# Mutating a nanobody against a rhamnogalacturonan lyase domain-containing protein

The target is a rhamnogalacturonan lyase domain-containing protein from Candidatus Atribacteria bacterium CG2_30_33_13.

Target sequence: MNGDKAVTATFAANTGCLLVKVYNPEGAGYGAGWVKLFNNSMTFGPYDTDANGWYTFTNIPVGTYTLTATRPGNSGWISPSVQVTITIGAVCQEVELRYTN

Starting nanobody, numbered sequentially rather than by an antibody scheme: QVQLQESGGGLVQPGGSLRLSCIASGRTSSLFAIGWFRQVPGKERTFVSGINLETGRAYYVNSVKGRFTISRDRAKNTVYLQMNSLKPEDTAVYYCAALDRDFNYDYWGQGTQVTVSS

The predicted pose of the binder on its target:
């Protein structure tokens, strides 16, 4: 009979880095809020951005994710999102998001 | 799963103070942030102040900076909004709202009226 067996391995070392920059609608100075990176399998965050609106995700398994930023808006919480594909690399990929109000 | 109850509203003269409370109950360990919003009669609800429950980082709109202070008592699952130097334009219904770690923030209180009039 067929004795071949597939070996399935999860490569924890196959990760990337993502620098997130989030801006207010005017493009200036505000920057505060939270970021979350997730897909059907994994969730990273939410985490505080710094005073400039920046946050760096490290050691993220390669794959496609939704990046969501959130902060208080005028009538509730606002949460813009974008799709991001994380690949292996020594230099962080960069992504920008903008709050809509 | 999470219920929010506001209290502490009332009628005060300009320059006065009030302290609002927002008591959270239910699955409160999942909450990430609590914020205060206010609605002026005839206008849309607006953000006032918020606090990250994990870090204690506080956020304020510019019109209340220096006058309002948000704080928390973790043992009581309560967030406070200390409102000092109140002005007639602070008159509104004040709501607390909660954001959980999954960004599911349909948790809102019933509102408490604050009236500042001379």
């Amino acid at each position: 009979m067929n004795g071949d067996k597939a070996v399935t391995a999860t490569f924890a070392a196959n990760t990337g880095c993502l620098l997130v920059k989030v801006y207010n609608p005017e493009g200036a100075g505000y920057g505060a809020g939270w970021v979350k990176l997730f897909n059907n399998s994994m969730t990273f965050g939410p985490y505080d951005t710094d005073a400039n609106g920046w946050y760096t995700f490290t050691n993220i398994p390669v794959g496609t994710y939704t990046l969501t930023a959130t902060r208080p808006g005028n009538s509730g919480w606002i949460s813009p999102s974008v799709q991001v594909t994380i690949t292996i690399g020594a230099v962080c990929q960069e992504v920008e998001l903008r709050y809509t109000n | 799963q999470v219920q929010l109850q506001e209290s502490g509203g009332g009628l005060v003269q300009p320059g006065g103070s009030l302290r609002l409370s927002c008591i959270a109950s239910g699955r409160t360990s999942s909450l990430f942030a609590i914020g205060w919003f206010r609605q002026v009669p005839g206008k849309e609800r607006t953000f006032v102040s918020g606090i990250n429950l994990e870090t204690g980082r506080a956020y304020y709109v510019n019109s209340v900076k220096g006058r309002f202070t948000i704080s928390r008592d973790r043992a009581k699952n309560t967030v406070y909004l200390q409102m000092n130097s109140l002005k007639p334009e602070d008159t509104a219904v004040y709501y607390c709202a909660a954001l959980d770690r999954d960004f599911n923030y349909d948790y809102w209180g019933q509102g408490t009226q604050v009236t500042v009039s001379s």

All structures and outcomes here come from a prediction model, not from measurement, so real binding may differ.

## Step 1: F32M, Y59E and R101K

Problem: What follows from combining F32M in CDR1, Y59E in CDR2 and R101K in CDR3?

Solution: Predicted affinity falls, and the starting design remains the incumbent. Binder Phe32 and Tyr59 both rest against target Trp34, while the mutant cannot be placed reliably. Losing that aromatic packing may be the cause.

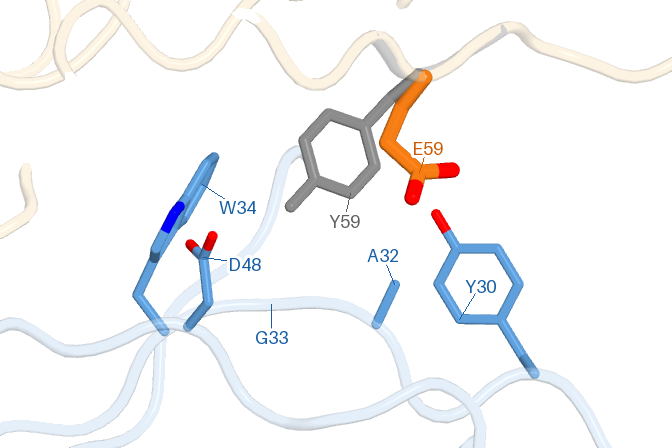
Y59E overlaid on the earlier pose, with the old side chain gray, the new one orange, and target residues including Ala32, Trp34 and Asp48 blue. These views use one predicted model apiece and draw its polar contacts as dashes; the text counts only contacts that most of the models share.

## Step 2: R101K

Problem: What does R101K, which keeps the positive charge, do alone?

Solution: Predicted affinity is about the same, so the incumbent stays. Both arginine and lysine only graze target Lys36 and Pro46. This points to F32M, Y59E or both as the trouble in step 1.

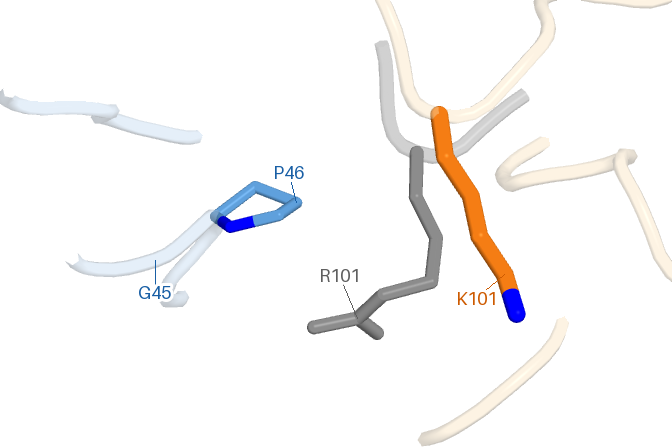
R101K beside target Gly45 and Pro46.

## Step 3: L99F, F103Y and Y105V

Problem: How does CDR3 fare with L99F, F103Y and Y105V?

Solution: The mutant is less likely to bind, by the model. Binder Leu99 and Tyr105 originally lean on target Trp77, and binder Phe103 covers target Lys36, Pro46, Thr68 and Thr70. The new contacts are uncertain, and no single mutation can be blamed.

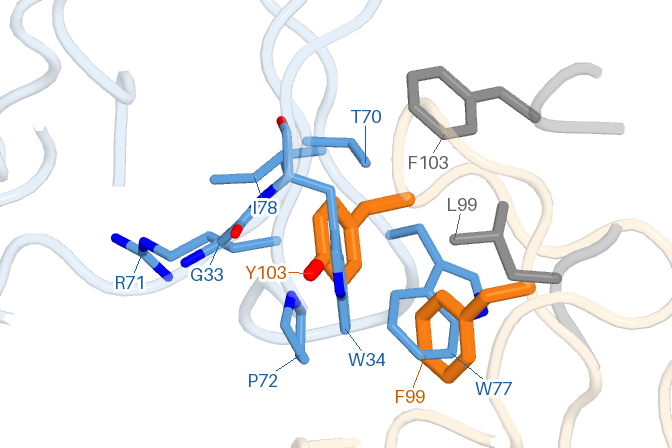
F103Y and L99F overlaid on the earlier pose, near target Trp34, Thr70 and Trp77.

## Step 4: R57K, R101M and F103H

Problem: What if R57K in CDR2 accompanies R101M and F103H in CDR3?

Solution: The set is expected to reduce affinity. In the incumbent, binder Arg57 hydrogen-bonds to the backbone of target Thr49, but the mutant has no dependable placement. Lysine could preserve that bond, so the more polar ring at 103 is a plausible, unproven suspect.

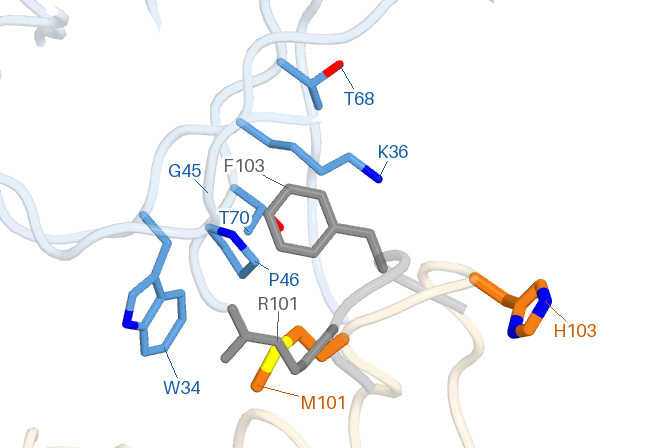
F103H and R101M overlaid on the earlier pose, near target Lys36, Pro46 and Thr70.

## Step 5: F103P

Problem: How does F103P, a proline within CDR3, compare with the incumbent?

Solution: Predicted affinity drops, and the model finds no convincing fit. Proline is short and constrains the backbone, so it probably cannot cover target Lys36, Pro46 and Thr70 as phenylalanine does.

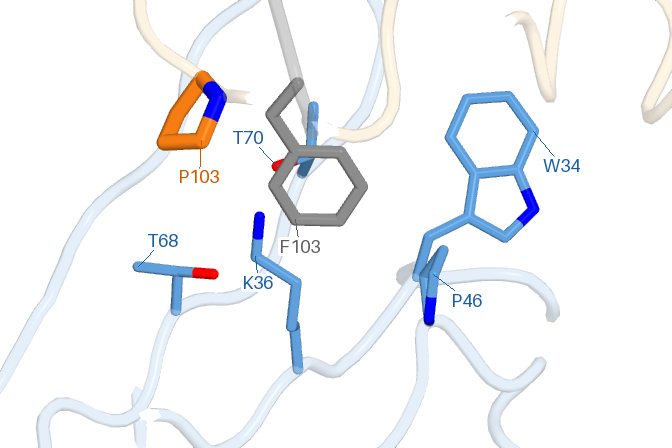
F103P among target Trp34, Lys36, Pro46, Thr68 and Thr70.

## Step 6: F32M, T55H and L99W

Problem: What comes of F32M, T55H and L99W, one in each CDR?

Solution: By the model, binding becomes less likely. The mutations alter the binder's partners for target Trp34, Asp48 and Trp77, respectively, and leave the arrangement unresolved. Lost packing, a lost hydrogen bond or crowding could each contribute.

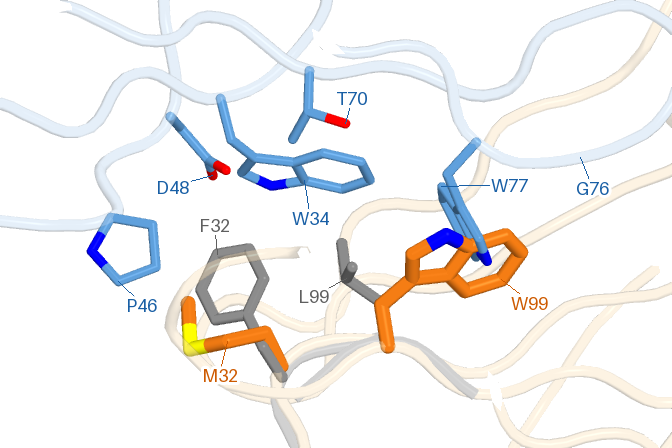
L99W and F32M overlaid on the earlier pose, near target Trp34, Pro46 and Trp77.

## Step 7: L99M

Problem: What happens when L99M puts an unbranched side chain in CDR3?

Solution: Predicted affinity rises, making this the incumbent. Whereas leucine lies against target Trp77, methionine meets target Trp34, perhaps because it is longer and more flexible. Binder Tyr59 also gains a hydrogen bond to target Trp34 and contact with Pro72. In the framework, binder Phe47 reaches target Gly73, while binder Phe37 leaves target Gly76.

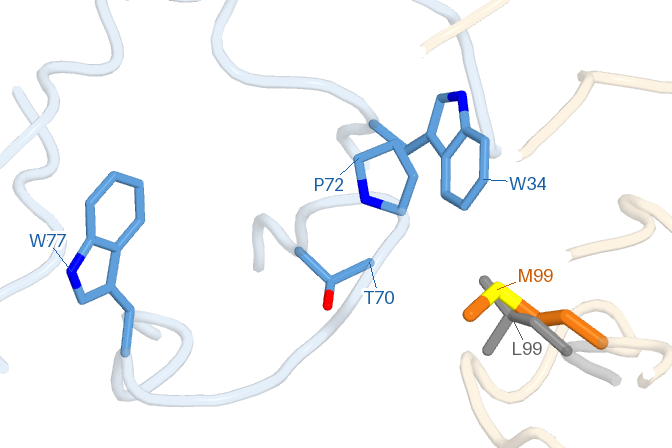
L99M with target Trp34, Thr70, Pro72 and Trp77.

## Step 8: F32L, R57I and Y105W

Problem: How does this incumbent respond to F32L, R57I and Y105W across its CDRs?

Solution: Predicted affinity falls sharply, with no trustworthy complex. Isoleucine cannot reproduce the hydrogen bond from binder Arg57 to target Thr49. Binder Tyr105 by now bonds to the backbone of target Pro72, and tryptophan lacks its hydroxyl. Either loss may matter, as may removing the ring at 32.

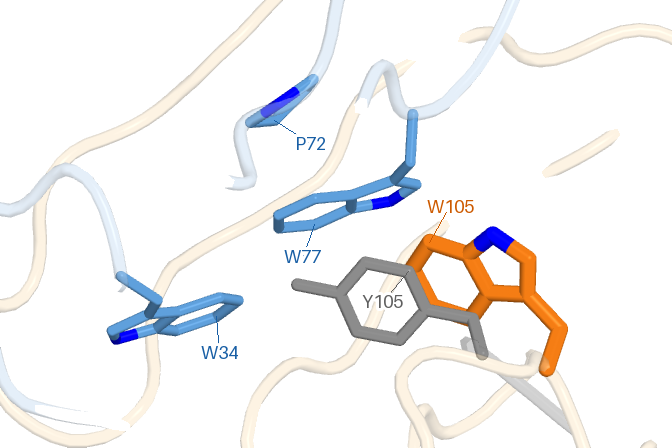
Y105W near target Trp34, Pro72 and Trp77.

## Step 9: F103M

Problem: What does trading a CDR3 ring for a flexible chain, F103M, do?

Solution: It is expected to enhance affinity and is carried forward with L99M. Binder Met103 retains contact with target Trp34, Pro46 and Thr70, gives up others including Lys36, and adds Trp77 and a backbone hydrogen bond with Gly76. The position seems to need nonpolar reach more than aromaticity.

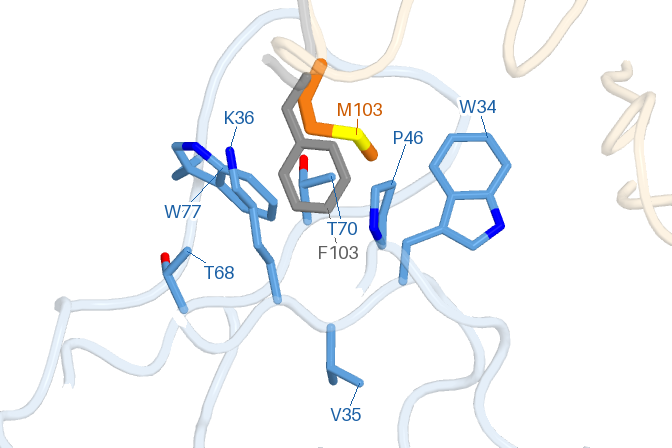
F103M among target residues including Trp34, Pro46, Thr70 and Trp77.

## Step 10: R101Y

Problem: What if R101Y replaces a CDR3 charge with a ring?

Solution: Predicted affinity hardly moves, and the incumbent keeps Arg101. Either side chain lies against target Pro46. The tyrosine variant adds a hydrogen bond from its backbone to target Lys36, without evident benefit.

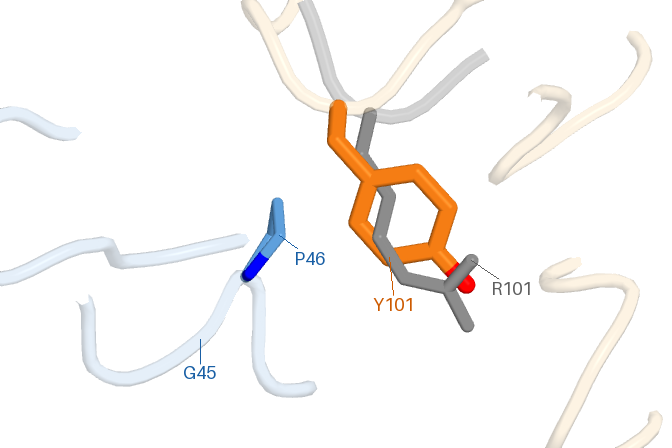
R101Y beside target Gly45 and Pro46.

## Step 11: N52L, R101S and Y105H

Problem: Where do N52L in CDR2 and R101S and Y105H in CDR3 lead?

Solution: The design is far less likely to bind, by the model. Binder Asn52 hydrogen-bonds to target Asp48, whereas leucine settles against target Trp34. Binder Ser101 and His105 make no lasting contact, giving up target Pro46 and the Pro72 loop. The nanobody shifts and its Thr55 also loses target Asp48, so the damage appears widespread.

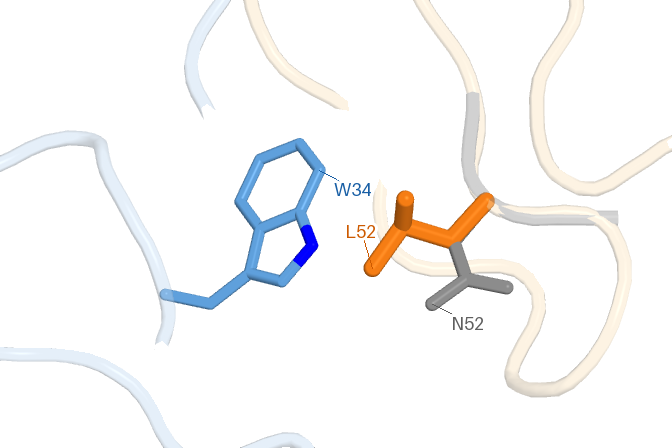
N52L beside target Trp34, with the old binder overlaid on the new pose.

## Step 12: N52D

Problem: What is the effect of N52D, an acid of similar shape in CDR2?

Solution: Predicted affinity falls steeply, and no reliable placement emerges. Asparagine can donate a hydrogen bond to target Asp48. Aspartate normally cannot, and the two negative charges probably repel.

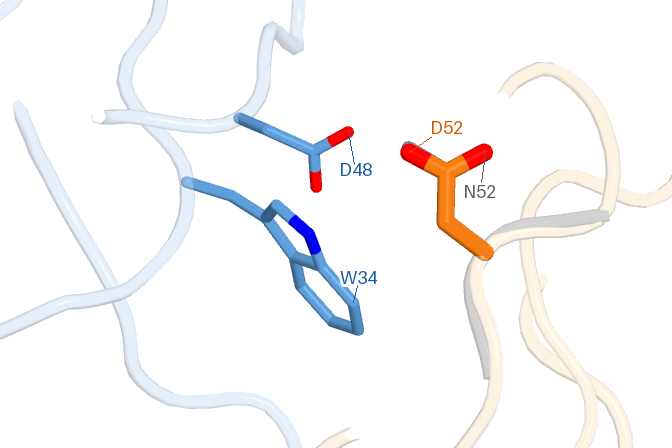
N52D overlaid on the earlier pose, near target Trp34 and Asp48.

## Step 13: F32I, N104K and Y105P

Problem: How do F32I in CDR1 and N104K and Y105P in CDR3 fare?

Solution: They are expected to reduce affinity greatly. In the incumbent, binder Asn104 and Tyr105 hydrogen-bond to the target backbone at Gly76 and Pro72, respectively. The mutant's contacts are unresolved. Proline may distort CDR3, though the other mutations could share the blame.

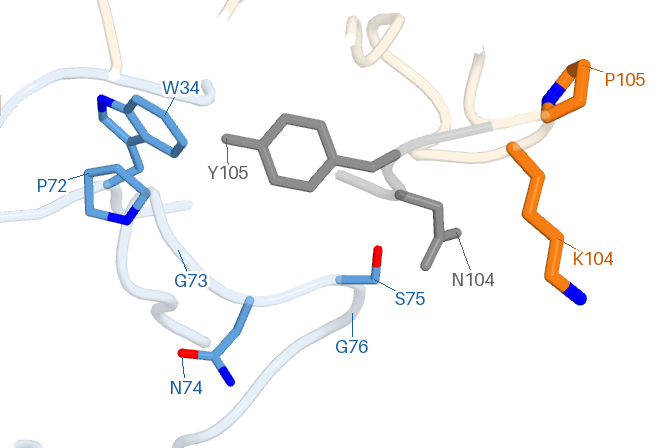
Y105P and N104K overlaid on the earlier pose, near target Trp34 and Pro72 through Gly76.

## Step 14: Y105I

Problem: What does Y105I, a branched aliphatic residue in CDR3, do alone?

Solution: Binding becomes much less likely, by the model, which cannot settle on a fit. Tyrosine lies along target Pro72 and Asn74 while bonding to the Pro72 backbone. Isoleucine has neither ring nor hydroxyl, which probably explains the loss.

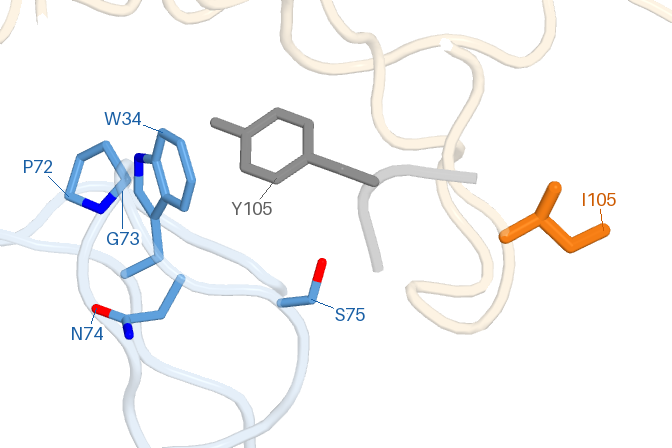
Y105I overlaid on the earlier pose, near target Trp34 and Pro72 through Ser75.

## Step 15: N52S

Problem: How does N52S, a smaller neutral polar residue in CDR2, compare?

Solution: Predicted affinity falls. Serine still hydrogen-bonds to target Asp48 but no longer fits closely against it. Binder Arg57 loses its packing there too, although binder Thr55 gains some. Asparagine's size seems to count alongside its bond.

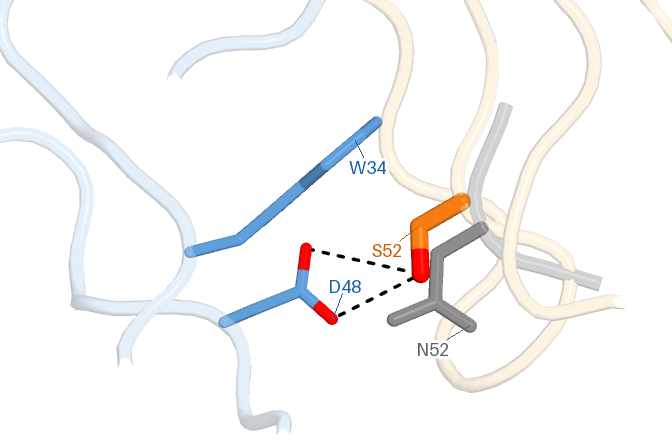
N52S beside target Trp34 and Asp48.

## Step 16: T55S, R57K and D106N

Problem: What results from T55S and R57K in CDR2 with D106N in CDR3?

Solution: Predicted affinity rises, and all three join the incumbent. Binder Ser55 and Lys57 preserve the hydrogen bonds to target Asp48 and Thr49, while binder position 106 has no lasting contact before or after. Framework Phe37 and Trp108 gain contact with target Ser75. The mutated residues' own contacts do not explain the gain, and none can be credited alone.

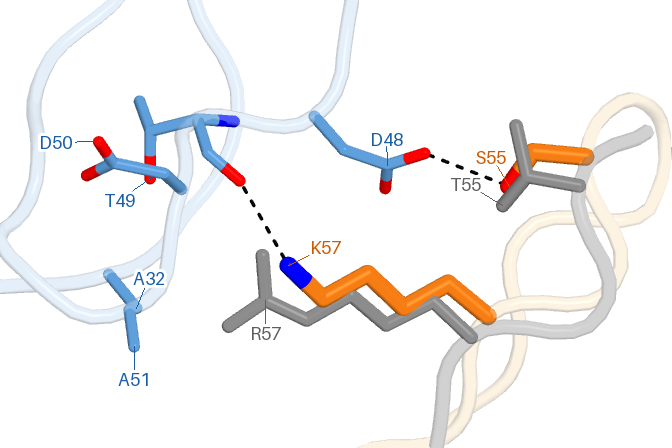
R57K and T55S near target Asp48, Thr49 and Asp50.

## Step 17: Y105L

Problem: What happens with leucine in CDR3, through Y105L?

Solution: It is expected to reduce affinity greatly, so the incumbent stands. Leucine turns to target Trp77, abandoning tyrosine's hydrogen bond and its contacts with Pro72, Asn74 and Ser75. Binder Ala33 and Met99 also reach target Trp77, but this apparently fails to compensate.

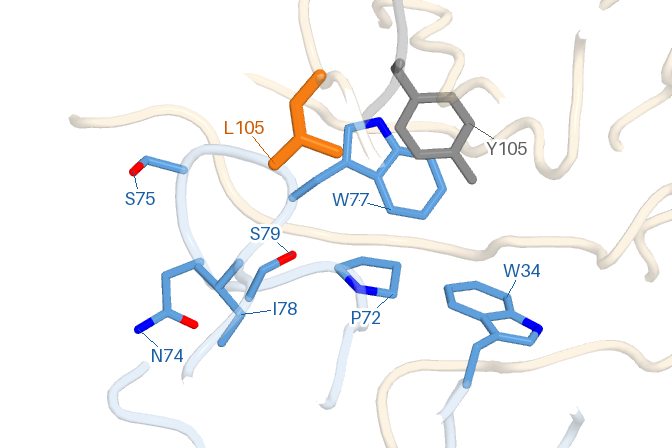
Y105L near target Pro72, Asn74, Ser75 and Trp77.

## The resulting design

The best design carries T55S, R57K, L99M, F103M and D106N. By the model, it is far more likely to bind than the starting nanobody, and its interface is predicted with confidence.

Final sequence: QVQLQESGGGLVQPGGSLRLSCIASGRTSSLFAIGWFRQVPGKERTFVSGINLESGKAYYVNSVKGRFTISRDRAKNTVYLQMNSLKPEDTAVYYCAAMDRDMNYNYWGQGTQVTVSS

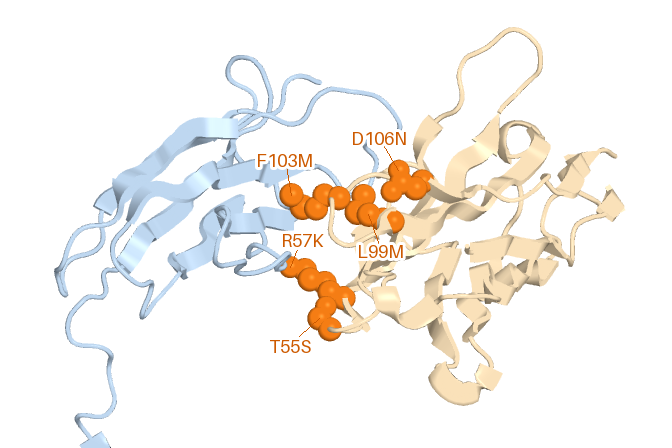
The whole final complex, with the target pale blue, the binder pale orange and side chains that differ from the start as orange spheres.

## What this target wants from a binder

The predictions favor nonpolar cover around target Trp34 and Pro46, supplied by binder Phe32, Ala33, Tyr59, Met99 and Met103. Flexible methionine helps individually at 99 and 103. The case for rings at 32 and 59 is weaker, resting on contacts and combined mutations.

Around target Asp48 and Thr49, they favor hydrogen-bond donors: binder Asn52, a small hydroxyl at 55 and a basic residue at 57. Along target Pro72 to Ser75, they favor the ring and hydroxyl of binder Tyr105, supported by framework Phe37, Phe47 and Trp108. Binder position 101 tolerates lysine or tyrosine.

The binder changes to avoid, by the model, are an acid or a shorter side chain at 52, proline at 103, and leucine or isoleucine at 105.